# Fitting an antibody to KhpA, one side chain at a time

An antibody approaching this site on KhpA, a bacterial RNA-binding protein, faced two kinds of chemistry. One side was a helical surface of methionine, isoleucine, alanine and glycine, where shape and nonpolar contact would be expected to count. Beside it ran strands dotted with glutamates, whose charges are costly to strip of water without a partner. The antibody's variable fragment had to accommodate both.

The target sequence: MKEFLEYVARSLVDKPEAVHIDVEDDEGEVTLTLMVDEADMGRVIGRDGRIANAIRSLLRVMAARSGQHVELEIEPND

The starting antibody: VH: DVQLQESGPSLVKPSQTLSLTCSVTGDPNGKGIWSWIRKFPGNRLEYMGYVVYDGVTIYNPSLKSRISITRDTSKNQYYLDLNSVTTEDTATYYCANYSLTYWGQGTLVTVSA VL: DIVLTQSPATLSVTPGNSVSLSCRASQSVRKRLHWYQQKSHESPRLLIKYATELMSGIPSRFSGSGSGTDFTLSINSVETEDFGMYFCQQSKQGLFTFGGGTKLEIK

Backbone model:
């Protein structure tokens, strides 16, 4: 899940070197925090949140195949 | 450095749209993320949402059907519209940056018949 | 949503004494917990970010501690200028939430 998210995020942003992902796993409850440059927030969220929601949908499918539940948070670096 | 100031009417009637402006100065890059927060009587704070300089928005789900945050980057102004207000929307409204380190002075909006 | 519960709701103190204000989160926010002061007729002012990091220009009598779900703001030797409202705020989830506040008032 982290590697997938990193690949997608680096492909969407102008500053791929600023992409960082923090993983918190609490007995199958996984939280992924995607951090990007502030100027790239709109690129990963998309209008009406549609890019972020598409990524969430794919992550949920991946997590379900491993018996896990995933949440995605997106925030700027700083 | 960065300075923010809210402006708009102080009195709005129920069922109307509350409209406020946040004017931002001292942002040399013009690529910020700007938040709206409100404080109700009784000191409860509620984060309303944000707008990215490119127009992308995130809203508090409790406000999703009523809220719109927009911008005019040529004026460095950011706008809050809250539709169909009730007396429960009476609050002091603030704009701030994303990390909530810079705040405007706040503007009290009273919703009353 | 992450609920932040602040206690006590009101704290009366004589200047010169020390106090501690509590903020409890309904789920772990790790260190993504921030403290604000708001005096009458003023905007909130960030005091401490990431649970423990004192902001530039904030007096050293202010300090923060905790991680996860239990957080404390301490004021050593309260001064008259410190009276007002104190709020905690979480930034673990992008839709931030605030605690209900603690009113610090003169005894």
């Amino acid at each position: 899940m982290k590697e997938f998210l990193e690949y997608v995020a680096r492909s969407l942003v102008d500053k791929p070197e600023a992409v960082h992902i923090d993983v918190e796993d609490d007995e199958g409850e996984v939280t992924l925090t995607l951090m990007v440059d502030e100027a790239d927030m709109g690129r990963v969220i998309g209008r009406d949140g549609r890019i972020a929601n598409a990524i969430r949908s794919l992550l949920r499918v991946m997590a379900a195949r491993s018996g896990q539940h995933v949440e995605l948070e997106i925030e700027p670096n700083d | 450095d960065v300075q923010l100031q809210e402006s708009g009417p102080s009195l709005v009637k129920p069922s109307q749209t509350l409209s406020l402006t946040c004017s931002v100065t001292g942002d040399p890059n013009g690529k910020g993320i700007w938040s709206w927060i409100r404080k109700f009587p009784g000191n409860r704070l509620e984060y309303m949402g944000y707008v990215v300089y490119d127009g992308v928005t995130i809203y508090n789900p409790s406000l999703k059907s009523r809220i719109s945050i927009t911008r005019d980057t040529s004026k460095n102004q950011y706008y809050l519209d809250l539709n169909s207000v009730t007396t429960e929307d009476t609050a002091t409204y603030y704009c701030a940056n994303y990390s909530l380190t810079y705040w405007g002075q706040g503007t009290l909006v009273t919703v009353s018949a | 949503d992450i609920v932040l519960t602040q206690s006590p709701a009101t704290l009366s103190v004589t200047p010169g004494n020390s106090v501690s204000l509590s903020c409890r989160a309904s789920q772990s926010v790790r260190k993504r917990l921030h403290w604000y002061q708001q005096k009458s007729h003023e905007s909130p002012r960030l005091l401490i970010k990431y649970a423990t990091e004192l902001m530039s220009g904030i007096p050293s009598r202010f300090s923060g501690s905790g991680s996860g779900t239990d957080f404390t703001l301490s004021i050593n030797s309260v001064e008259t200028e410190d009276f007002g409202m104190y709020f905690c705020q979480q930034s673990k989830q992008g839709l931030f939430t605030f605690g209900g506040g603690t009113k610090l008032e003169i005894k």

Residues are numbered sequentially along each chain, not by an antibody convention. All structures and binding outcomes here came from computation, and none was measured. Each design was made from the best one so far, the baseline, and compared with it.

## Heavy-chain V56→N / light-chain G94→N

Heavy-chain V56, in CDR-H2, rested against the target's G42 and I45, while light-chain G94, in CDR-L3, made a backbone hydrogen bond to target E73. Replacing both with asparagine was a predicted setback.

The antibody shifted, leaving heavy-chain N56 against target R47 and light-chain N94 only grazing target I45 and G49. New polar contacts formed elsewhere, but heavy-chain I33 lost its hold on target E38. Either mutation could have been responsible, and neither was kept.

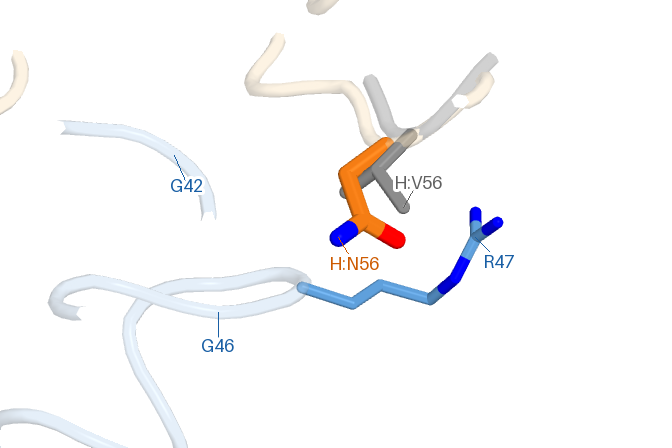
Heavy-chain V56→N near target G42, G46 and R47, with the old binder laid onto the new pose, the old side chain gray, the new one orange and target residues blue. Here and below, any dashes link polar atoms that lie close in one sampled model; the text goes by what most predictions agree on, which may be fewer bonds.

## Heavy-chain D54→Y / light-chain R32→K

Heavy-chain D54 only brushed target G42, and light-chain R32, in CDR-L1, formed a salt bridge with target E75. In the model, this pair of mutations made for a worse binder.

Heavy-chain Y54 hydrogen-bonded to the backbone of target A39 and R43, and light-chain K32 paired with target E73 and E75. However, the pose moved, and heavy-chain I33 lost its hydrogen bond to target E38. The local gains may not have covered the cost of repositioning. The starting antibody remained the baseline.

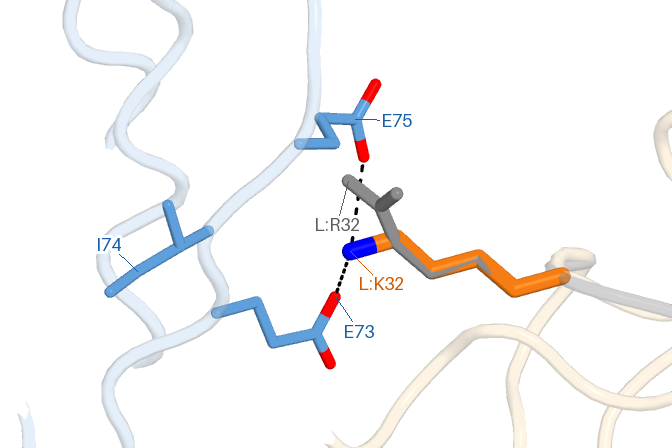
Light-chain R32→K beside target E73, I74 and E75, with the old binder laid onto the new pose.

## Heavy-chain S99→R

S99, in CDR-H3, had no lasting contact with the target. The S99→R variant was expected to bind more strongly than the baseline.

The arginine formed a salt bridge with target D78 and a hydrogen bond to the backbone of target P76. Its length and positive charge probably let it reach an acidic tail that serine could not. As the pose adjusted, heavy-chain V52 settled onto target M41 and G42, though light-chain R30 lost its salt bridge to target D22. This design became the baseline.

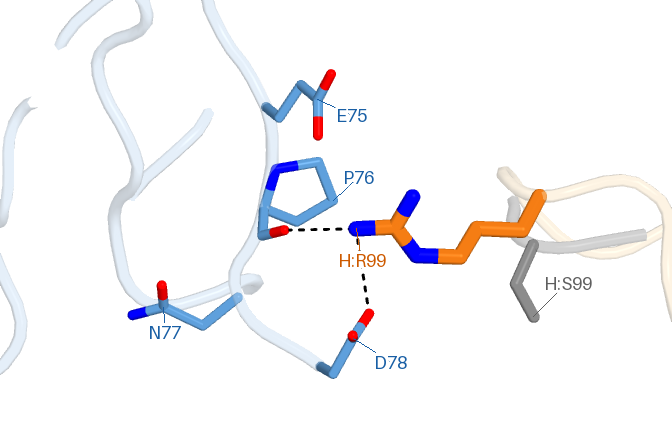
Heavy-chain S99→R beside target E75, P76, N77 and D78.

## Heavy-chain V56→D

In the new baseline, V56 lay against target G42. Changing it to aspartate brought a computed loss in affinity.

The new side chain sat against target G46 and R47, with no salt bridge to the arginine. A carboxylate is probably a poor substitute for valine on a glycine-rich surface, an inference consistent with the earlier design carrying asparagine here. Valine stayed.

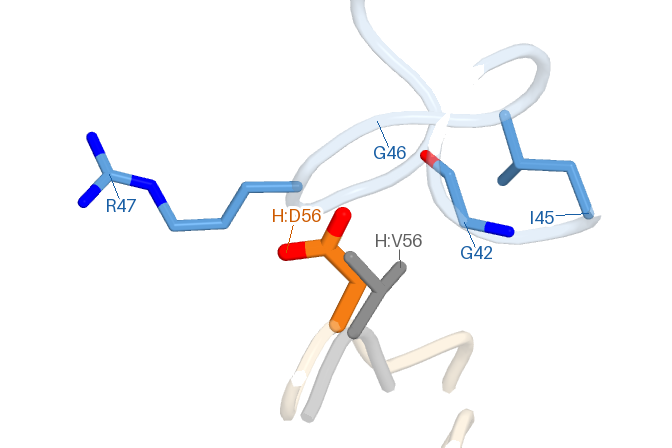
Heavy-chain V56→D near target G42, I45, G46 and R47.

## Heavy-chain I33→F

I33, in CDR-H1, nestled against target E38 and M41 and hydrogen-bonded to E38 through its backbone. Swapped into the baseline, phenylalanine severely impaired predicted binding.

The ring touched target E38, M41 and P76, but the hydrogen bond disappeared. Its bulk may have held the loop too far from the helix, so the wider contact did not pay. The mutation was dropped.

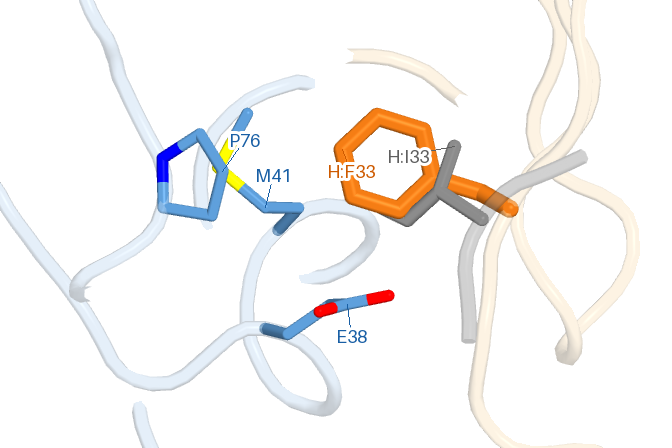
Heavy-chain I33→F among target E38, M41 and P76.

## Heavy-chain I33→V / W34→R

This design shortened the same isoleucine, with its contacts to target E38 and M41, and replaced the neighboring W34, which had no regular contact with the target. The computed result was an improvement.

Heavy-chain V33 kept the packing and the backbone hydrogen bond, while R34 stayed out of contact. Elsewhere, heavy-chain Y98 reached target M41, heavy-chain R99 added a salt bridge to target E75, and light-chain R30 hydrogen-bonded to the backbone of target E29. The loops may have seated more snugly, but the credit could not be divided between the mutations. Both were carried forward.

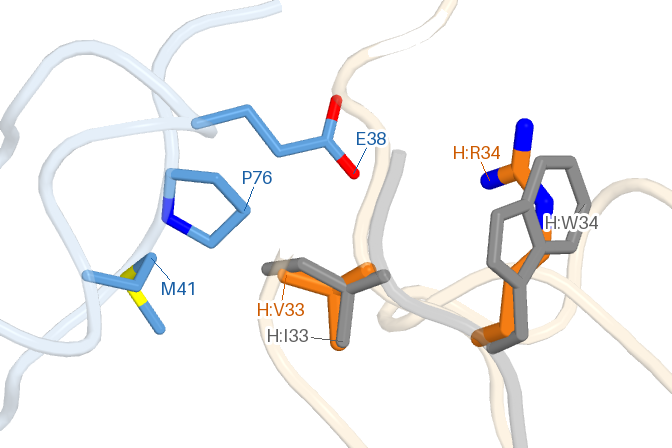
Heavy-chain I33→V / W34→R, shown with target E38, M41 and P76.

## Light-chain R32→S

By now, R32 formed salt bridges with target E73 and E75 and a hydrogen bond with target T33. Serine in its place made for a weaker binder in the prediction.

Light-chain S32 held no consistent contact, and nearby R30 lost its bond to target E29. Short and uncharged, serine presumably left the strand's glutamates without a partner they had relied on. Arginine was retained.

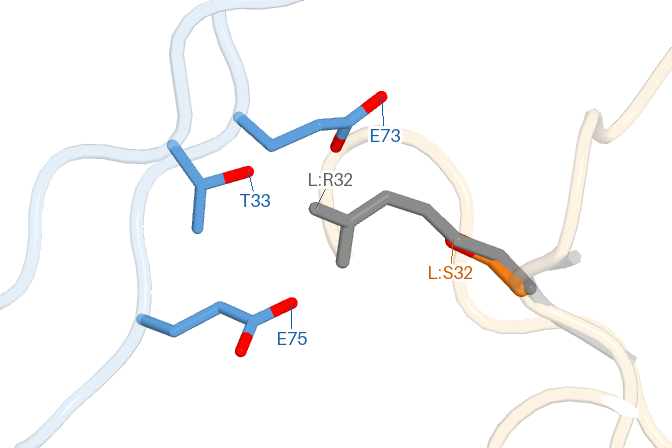
Light-chain R32→S opposite target T33, E73 and E75.

## Light-chain G94→I

In this baseline, G94 made only glancing contact with target E73. The G94→I variant was predicted to bind far more weakly.

Light-chain I94 made a backbone hydrogen bond to target E73, but heavy-chain I58 came away from target I45 and heavy-chain Y98 from target M41. A branched side chain may have crowded the interface or restricted a loop that needed glycine's flexibility. The earlier design with asparagine here had also fared worse, although it carried another mutation. Glycine stayed.

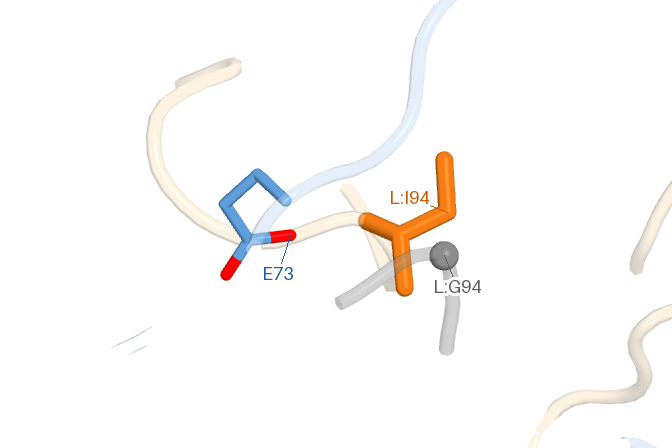
Light-chain G94→I next to target E73.

## Heavy-chain V52→L

V52, in CDR-H2, sat against target M41 and G42. Leucine produced a large loss in modelled affinity.

It still touched target M41 but no longer G42, and heavy-chain V33 and Y98 both lost contact with the methionine. The longer side chain probably propped apart surfaces that had fitted closely, so the damage spread to its neighbors. The baseline was unchanged.

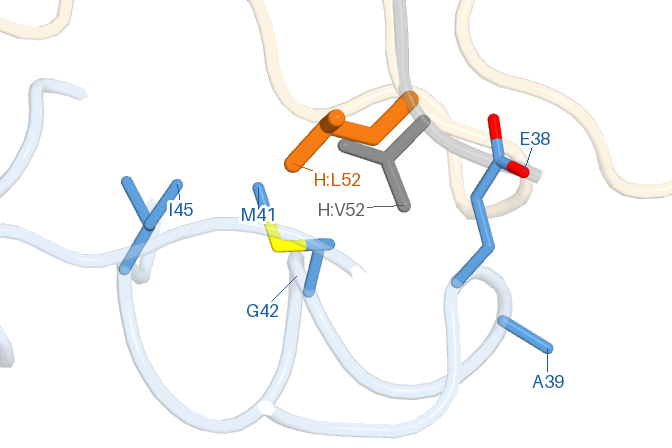
Heavy-chain V52→L facing target E38, A39, M41, G42 and I45.

## Heavy-chain V33→N

V33 leaned on target E38 and M41 and kept the backbone hydrogen bond to E38. Putting asparagine here sharply reduced predicted binding.

The amide added a hydrogen bond to the backbone of target E38, but contact with M41 was lost. Together with the phenylalanine result, this suggested a position suited to a compact aliphatic side chain. Valine remained.

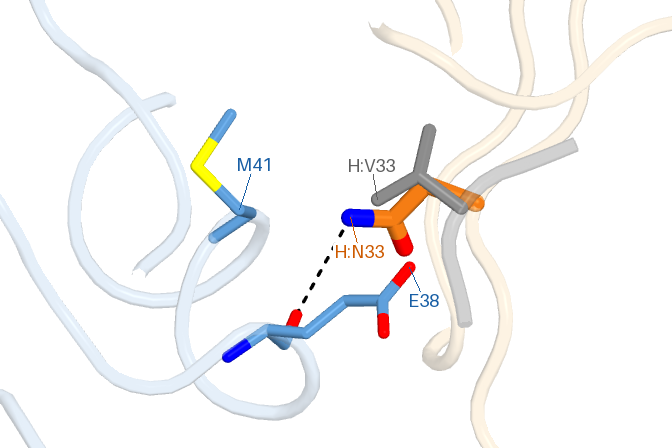
Heavy-chain V33→N beside target E38 and M41.

## Heavy-chain V52→T

This mutation returned to the valine lying against target M41 and G42, exchanging a methyl group for a hydroxyl. The calculation called it an improvement.

Threonine touched the same residues, with no new hydrogen bond, so the contacts did not explain the gain. Unlike leucine, it preserved valine's size and branching, which probably protected the fit. It joined the baseline.

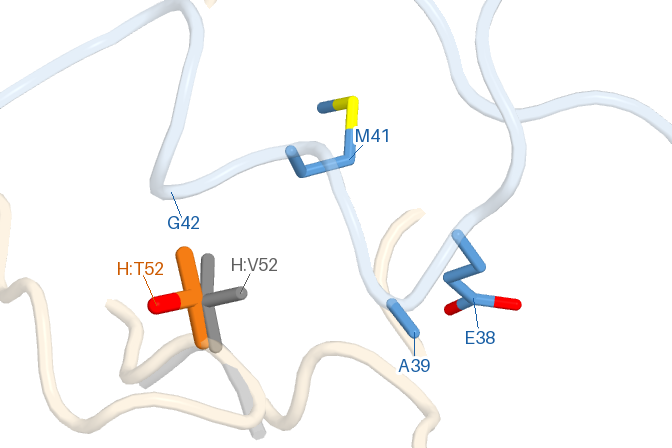
Heavy-chain V52→T facing target E38, A39, M41 and G42.

## Heavy-chain V33→N alongside T52

With heavy-chain T52 in place, V33 touched target M41 and hydrogen-bonded to target E38 through its backbone. Asparagine on this background made for a much worse binder in the model.

This time both contacts survived, so losing the methionine contact could not be the whole explanation for the earlier result. The cost of burying a polar amide beside a nonpolar side chain would fit both cases. Valine was kept.

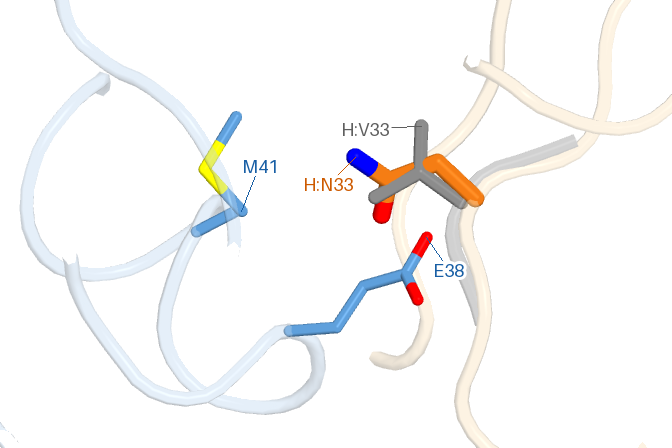
Heavy-chain V33→N shown with target E38 and M41.

## Heavy-chain T101→V

T101, in CDR-H3, had no persistent contact with the target. The valine variant was expected to bind about as well as the baseline.

Valine made no contact either, and a swap of similar shapes away from the interface apparently mattered little. It was not adopted.

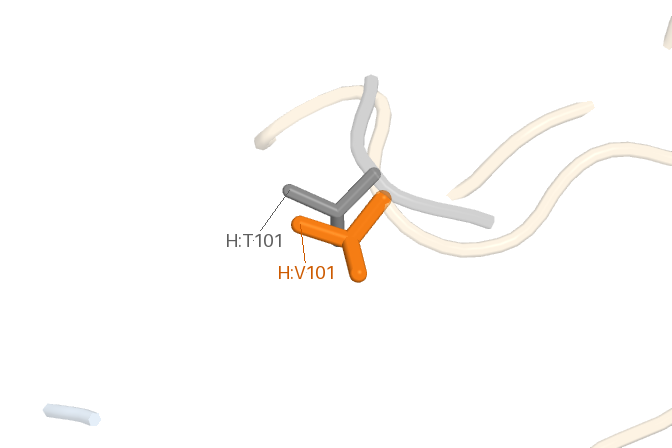
Heavy-chain T101→V, with no target residue close enough to be drawn.

## Heavy-chain T52→S / light-chain S91→T

Heavy-chain T52 pressed against target M41 and G42, while light-chain S91, in CDR-L3, just skimmed target E73. Together, the mutations lowered computed affinity.

Heavy-chain S52 lost the methionine and scarcely reached the glycine, and light-chain T91 had no stable contact. Serine may have underfilled the space that leucine overfilled, though the light-chain mutation could also have contributed. Neither was kept.

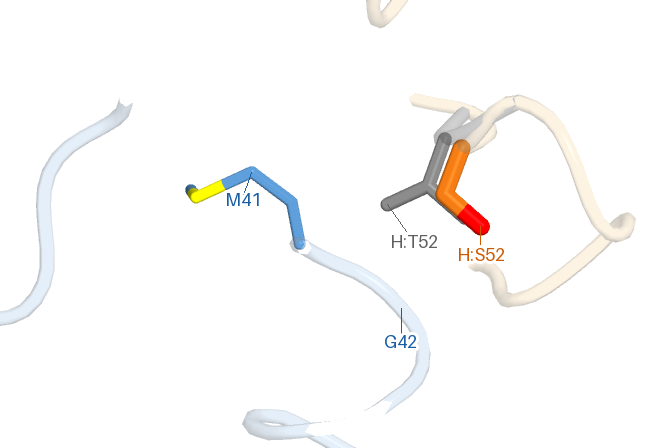
Heavy-chain T52→S near target M41 and G42.

## Heavy-chain Y98→F

Y98, in CDR-H3, lay against target M41 and P76. Removing its hydroxyl left predicted binding essentially unaltered.

Phenylalanine maintained both contacts, suggesting that the ring did the work. With no clear gain, the baseline kept tyrosine.

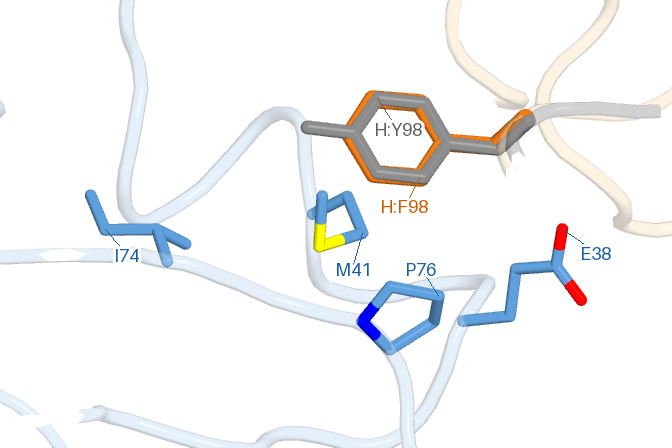
Heavy-chain Y98→F among target E38, M41, I74 and P76.

## The best design

The overall best carried heavy-chain I33→V / W34→R / V52→T / S99→R, with the light chain unchanged. It was predicted to bind far better than the starting antibody, and its interface was modelled with confidence.

Its sequence: VH: DVQLQESGPSLVKPSQTLSLTCSVTGDPNGKGVRSWIRKFPGNRLEYMGYVTYDGVTIYNPSLKSRISITRDTSKNQYYLDLNSVTTEDTATYYCANYRLTYWGQGTLVTVSA VL: DIVLTQSPATLSVTPGNSVSLSCRASQSVRKRLHWYQQKSHESPRLLIKYATELMSGIPSRFSGSGSGTDFTLSINSVETEDFGMYFCQQSKQGLFTFGGGTKLEIK

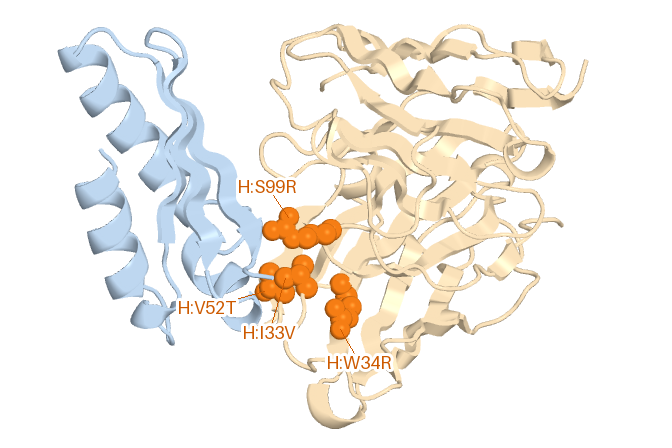
The final complex, with the target pale blue, the binder pale orange and the side chains that differ from the start as orange spheres.

## What KhpA wants from a binder

On the helical side, the predictions favored a close fit around target M41 and G42. That meant a compact aliphatic residue at heavy-chain 33, with its backbone bonded to target E38, and a small branched one at heavy-chain 52, where threonine did best. Either tyrosine or phenylalanine served at heavy-chain 98, spanning target M41 and P76. Heavy-chain V56 covered target G42 and G46, while heavy-chain Y50 and I58, never varied, covered target I45.

On the acidic side, the predictions favored long, positive side chains: heavy-chain R99 for target E75 and D78, and light-chain R32 for target E73 and E75. Light-chain K92, also never varied, paired with target E71.

They disfavored extra bulk at heavy-chain 33 and 52, asparagine at heavy-chain 33, aspartate at heavy-chain 56, serine at light-chain 32 and a large side chain in place of light-chain G94. In these models, a new hydrogen bond was a poor trade whenever the surrounding fit suffered.